# Editing a minibinder against a Chloroflexota HIT-like protein

A phenylalanine on the loop just ahead of the histidine triad was the most distinctive residue of this site. The target was a HIT-like protein from Chloroflexota, annotated as involved in cell-cycle regulation, and the binder was a 63-residue, two-helix miniprotein. Nothing was measured: every structure and outcome here came from computational prediction.

Target: MNNLYRFLRRPFFYRIFTWMLNAIPFAIPVKRLRETDSLLAFFHPKPDYPFHVILIPKKAVRSLPDLDPASPFLADLVAAAQSLVAEYRLPAYRLIVNGGEYQEFPHLHFHLVSDSLDTEH

Starting binder: MSEEERREYRKRLAEMAEVLHGLYDEVEEMISSGEFSEEEVAFLEALALAINAGIIYLFDMSQ

Computed backbone of the complex, before any changes:
């Protein structure tokens, strides 16, 4: 126990572990439509709409009440939604967050959806 | 897989996500405590990011 602890606290070993841990987010198996330091956006794997994108914070946030109103995720969310609406030329869209009993998984996520998909993509 | 097995699977993934949220919260408290060196904080920050990546992966699996 003490020998393993002392080994793991060596500065060189800390740097290797830190590097390995920082690589893990790149392994998330989603096609990244938009990505910032605070936000990841990808097409919903089982869409309910012709256009259905999930926008999710990279920080662990359980639900909307837990989101810091000053979070950079909010600015990135609006910017990503704006850019997706423009790229896919969505004539009508909704940006939805499910809260309380409507939320089925304990990680905050937004849906950008449209019943109309008028794009060349 | 049956409908009941799918519901149980999703429930287990959600439970795992709650465990990871708890661990994430503890790591963030350690980071903000001021008790750790710059190198230890860098490790803790990387750990927090990895935990959050795990939560996102669990979300994807649950869909």
């Amino acid at each position: 126990m003490n020998n393993l602890y002392r080994f793991l606290r060596r500065p060189f070993f800390y740097r290797i572990f830190t590097w390995m841990l920082n690589a893990i987010p790149f392994a998330i198996p989603v096609k990244r439509l938009r990505e910032t330091d605070s936000l990841l956006a990808f097409f919903h794997p089982k869409p309910d709409y012709p256009f259905h994108v999930i926008l999710i914070p990279k920080k662990a946030v359980r639900s909307l009440p837990d989101l810091d109103p000053a979070s950079p995720f909010l600015a990135d969310l609006v910017a990503a939604a704006q850019s997706l609406v423009a790229e896919y030329r969505l004539p009508a869209y909704r940006l939805i967050v499910n809260g309380g009993e409507y939320q089925e998984f304990p990680h905050l996520h937004f849906h950008l959806v449209s019943d109309s998909l008028d794009t060349e993509h | 897989m049956s409908e009941e097995e799918r519901r149980e699977y999703r429930k287990r993934l959600a439970e795992m996500a709650e465990v990871l949220h708890g661990l994430y919260d503890e790591v963030e408290e350690m980071i903000s405590s001021g008790e750790f060196s710059e190198e230890e904080v860098a490790f803790l920050e990387a750990l927090a990011l990895a935990i959050n990546a795990g939560i996102i992966y669990l979300f994807d699996m649950s869909q």

That phenylalanine, target F105, lay against both binder helices. Each mutant was built on and compared with the current lead, initially the starting binder.

## F to E at position 43, A to M at position 53, F to M at position 59

This helix 2 mutant underperformed in silico and was dropped. Binder F43 had rested on target Y14, F17 and L21, a hydrophobic face that glutamate hardly reached. M53 traded target P25 for V30 and L40, while M59 kept target F105 and H109 but lost F42, I54 and I56. The pose also moved. Removing the aromatic rings was a plausible cause, though no edit was isolated.

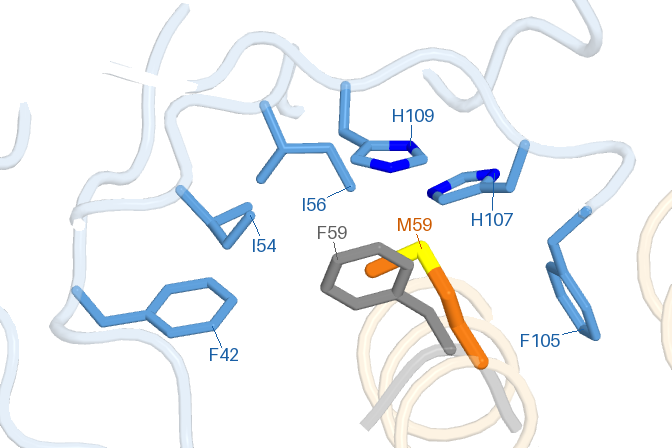
F to M at position 59 near target F42, I54, F105 and H109, with the old side chain gray, the new one orange and target residues blue. Here and below, any dashes link polar atoms that lie close in one sampled model; the text counts only contacts that most of the models share.

## E to I at position 39, N to L at position 52

In silico, this helix 2 pair fell short of the current lead and was discarded. I39 still touched target P11 and Y14 but could not form the glutamate's salt bridge to R15. L52 gave up the asparagine's hydrogen bonds to the backbone of target K58 and A60, along with its packing on A60. Either loss could have mattered.

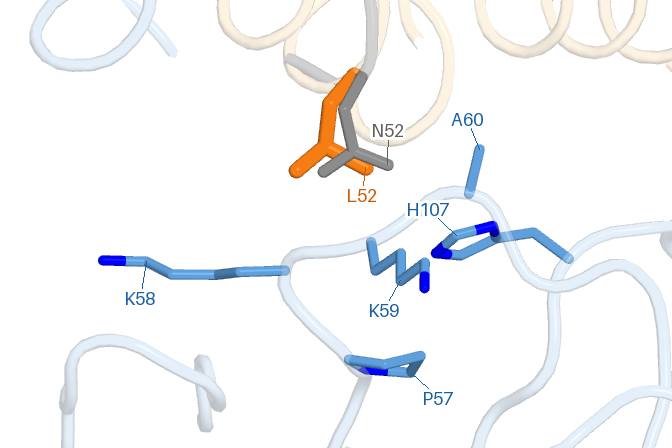
N to L at position 52 beside target K58, K59 and A60.

## A to L at position 14, Y to E at position 24

These helix 1 edits also underperformed and were not kept. The larger L14 lay against target F105 instead of P106. E24 still reached target A60, though a carboxylate probably suited that methyl group less than a ring had.

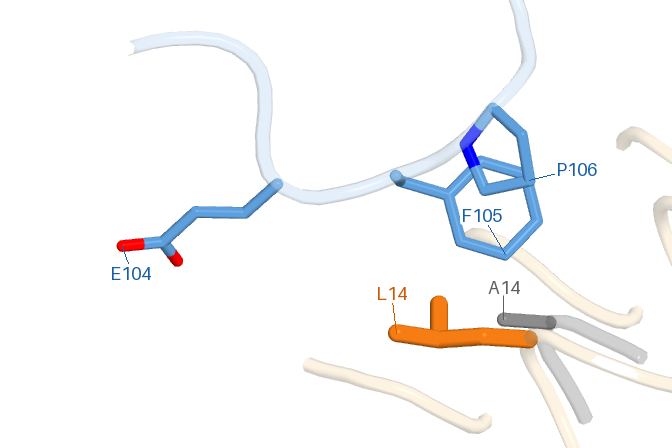
A to L at position 14 near target E104, F105 and P106.

## G to E at position 22

The mutant tied with the current lead, which stayed in place. Glycine and glutamate alike only grazed target R62 from helix 1, so the added charge found no salt bridge.

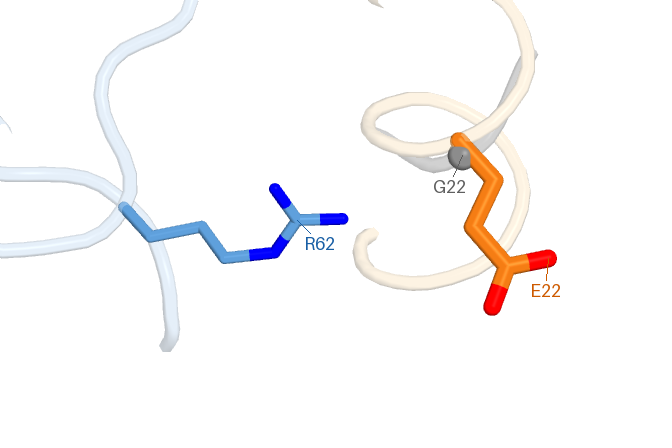
G to E at position 22 near target R62.

## I to L at position 56

Swapping isomers in helix 2 underperformed in silico, so isoleucine stayed. It had contacted target I28 and L40, whereas leucine contacted I28 and the target's own I56. Nearby, binder A50 slid from target I24 to L21. Branching apparently mattered even at equal volume.

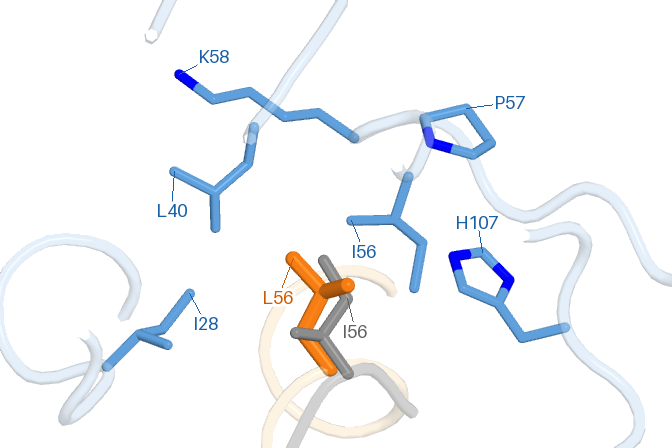
I to L at position 56 among target I28, L40 and I56.

## V to I at position 27, D to Y at position 60

This mutant outperformed the starting binder in silico and became the current lead. Position 27, in helix 1, had no stable target contact with either residue. In helix 2, D60 had only skirted a nonpolar patch, while Y60 settled onto target V30, F42 and P45. Covering that patch with a ring was the likelier explanation, although I27 could have contributed.

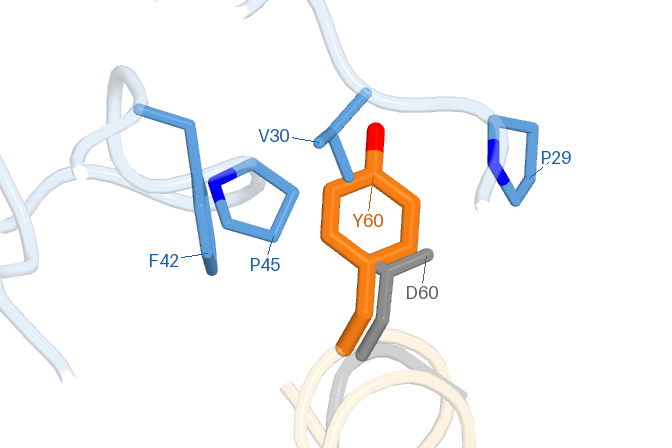
D to Y at position 60 by target P29, V30, F42 and P45.

## A to K at position 17, L to I at position 49

The pair underperformed by a wide margin and was dropped. The complex could not be placed reliably, leaving no new contacts to interpret. Binder A17 in helix 1 had sat against target F105, where a long, charged lysine may not have fitted. L49 in helix 2 had only brushed target N22 and P25, but its edit could not be ruled out.

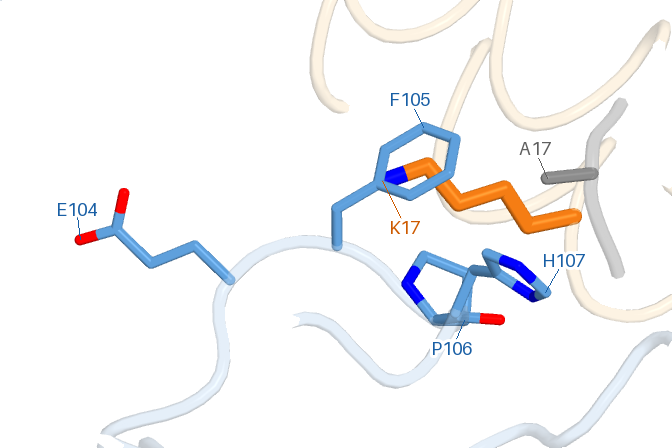
A to K at position 17 near target F105 and P106, with the mutant laid onto the earlier pose.

## E to W at position 39, A to G at position 50, Y to F at position 60

The current lead stayed, as this helix 2 mutant underperformed. W39 lay on target R10 and P11, without the salt bridge to R15. G50 lost the alanine's contact with target I24, and glycine also tends to destabilize helices. F60 kept target V30 and F42 but exchanged P45 for I28 and L40, so the hydroxyl's own value remained unclear.

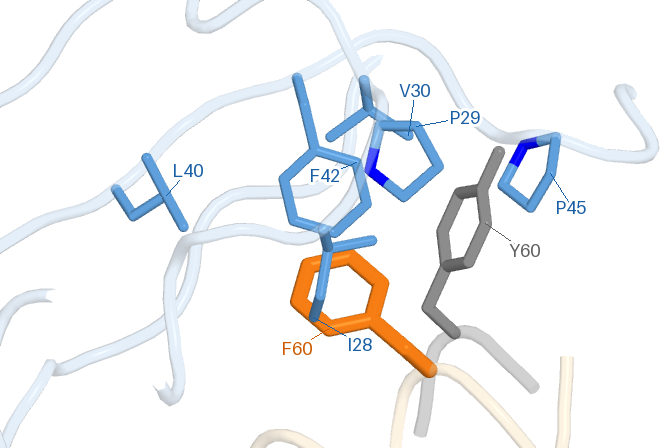
Y to F at position 60 among target I28, V30, L40, F42 and P45.

## A to G at position 17, D to S at position 25, E to L at position 39

Here too the mutant underperformed in silico and was set aside. In helix 1, G17 scarcely reached target F105, and S25 lost the aspartate's salt bridge to target R62. In helix 2, L39 let go of target Y14 and R15. Each edit removed an interaction, so the cost could not be assigned to just one.

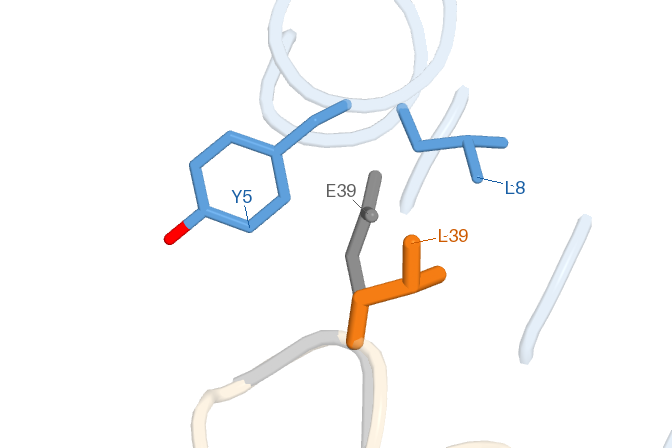
E to L at position 39 with target Y5 and L8, the old binder laid onto the new pose.

## I to V at position 55

This small helix 2 edit underperformed severely and was rejected. Isoleucine had rested on target H107, and valine touched both H107 and F105. The contacts did not explain so large a drop, though the shorter side chain may have filled the space less snugly.

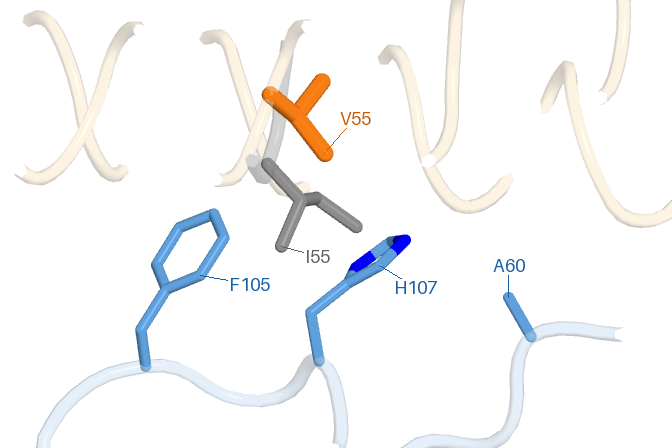
I to V at position 55 near target A60, F105 and H107.

## V to F at position 19, N to V at position 52, Y to F at position 57

Together these outperformed the current lead in silico, and all were carried forward. Position 19 in helix 1 stayed off the target. In helix 2, V52 kept the packing on target K58, K59 and A60 without the asparagine's hydrogen bonds, suggesting those bonds were dispensable. F57 lay on target P29 as tyrosine had, and binder H21 gained a hydrogen bond to target H107. The credit belonged to the set.

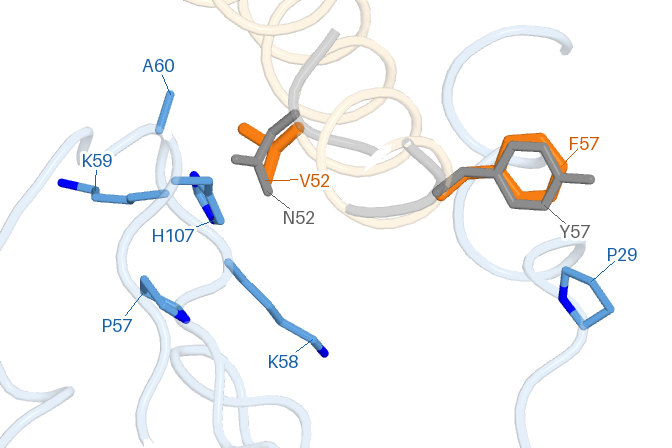
N to V at position 52 and Y to F at position 57, with target P29, K58, K59 and A60.

## Y to H at position 24, F to Y at position 36, V to N at position 52

This combination underperformed badly and was discarded. H24 in helix 1 kept contact with target A60, and Y36 in the connecting loop leaned more fully on target Y5. N52 regained its backbone hydrogen bonds but lost the packing on A60, while binder H21 disengaged from target H107. Restoring those bonds was evidently not enough to sustain the mutant.

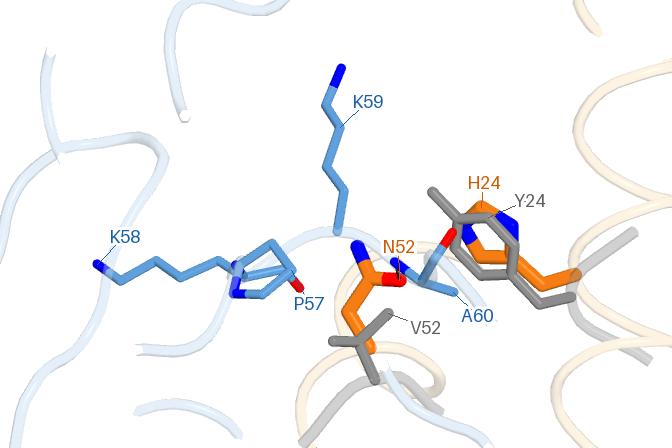
V to N at position 52 and Y to H at position 24, around target K58, K59 and A60.

## E to R at position 26

Reversing this helix 1 charge left the design about level, and it was not adopted. Neither side chain engaged the target consistently.

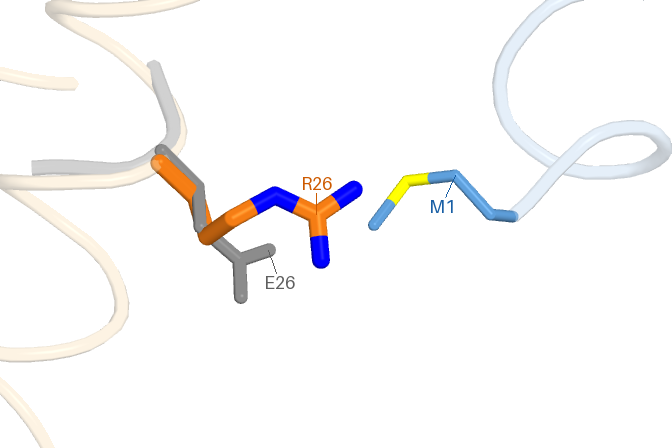
E to R at position 26, with target M1.

## F to R at position 36

The mutant roughly matched the current lead, so phenylalanine remained. Its ring had only grazed target Y5 from the loop, and arginine held no contact, suggesting little was at stake.

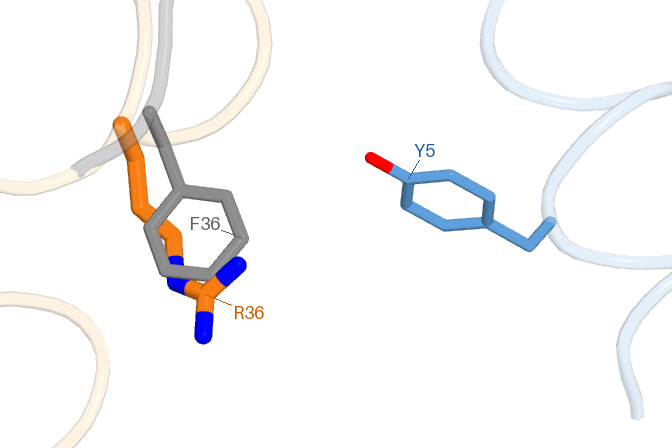
F to R at position 36, with target Y5.

## Y to H at position 24

Alone, this edit outperformed the current lead in silico and was kept. Both rings lay on target A60, while binder E18 shifted its packing from target P106 to R62. That small change did not clearly explain the gain. The earlier drop with H24 therefore probably came from Y36, N52 or the combination.

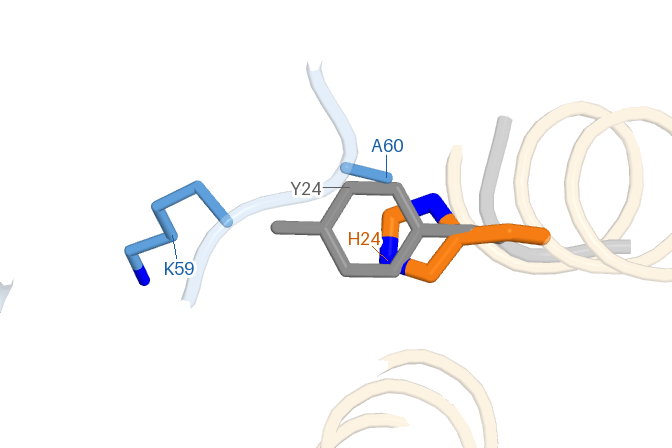
Y to H at position 24 beside target K59 and A60.

## A to I at position 53, I to V at position 56, F to M at position 59

A steep underperformance ruled out this helix 2 mutant. I53 lost target P25 and hardly touched I28, while V56 still met the target's I56. M59 again lost target F42 and I54, and the pose moved again. Both displaced mutants had enlarged A53 and replaced F59, so those effects could not be separated.

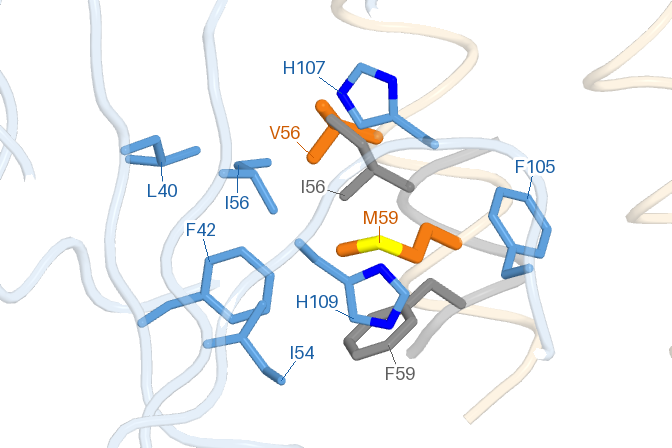
F to M at position 59 and I to V at position 56, among target F42, I54, I56, F105 and H109.

## V to L at position 52

Leucine underperformed valine in silico and was not retained. As before, it touched target K58 and K59 but missed A60, and binder I56 also lost the target's I56. The more compact valine seemed to fit this loop better.

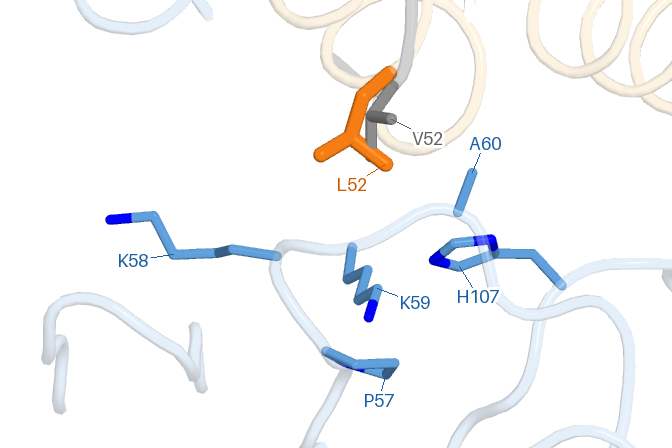
V to L at position 52 beside target K58, K59 and A60.

## What this target wants from a binder

The best design carried F19, H24, I27, V52, F57 and Y60. It far outperformed the starting binder in silico, with a confidently predicted interface.

Final binder: MSEEERREYRKRLAEMAEFLHGLHDEIEEMISSGEFSEEEVAFLEALALAIVAGIIFLFYMSQ

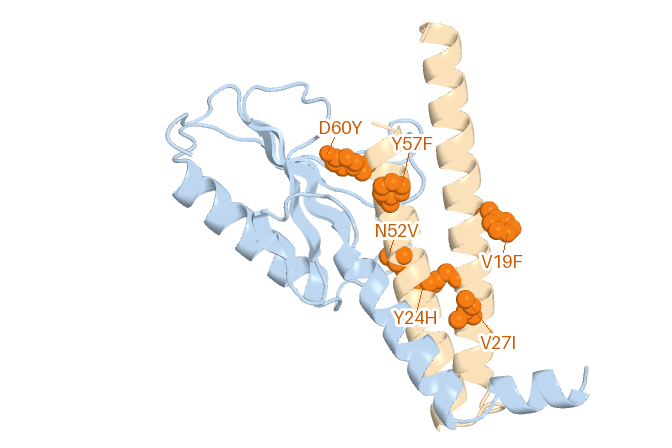
The final complex, with the target pale blue, the binder pale orange and side chains that differ from the start as orange spheres.

The predictions favored closely fitted hydrophobic residues along helix 2. Single edits supported isoleucine at 55 against target H107, isoleucine at 56, and valine over leucine at 52 against target K58 to A60. In helix 1, they favored histidine over tyrosine at 24.

Grouped edits gave weaker support for aromatic rings at 43 (on target Y14, F17 and L21), 59 (on F42, I54, F105 and H109) and 60 (on V30, F42 and P45). They also favored alanine at 14, 17, 50 and 53, and acids at 25 and 39 facing target R62 and R15. Binder H21, E18 and E40 made further polar contacts but were never varied.

The predictions argued against enlarging those alanines or reducing them to glycine, removing the rings or salt bridges, and assuming that aliphatic side chains were interchangeable. Charges introduced at 22, 26 and 36 made little difference.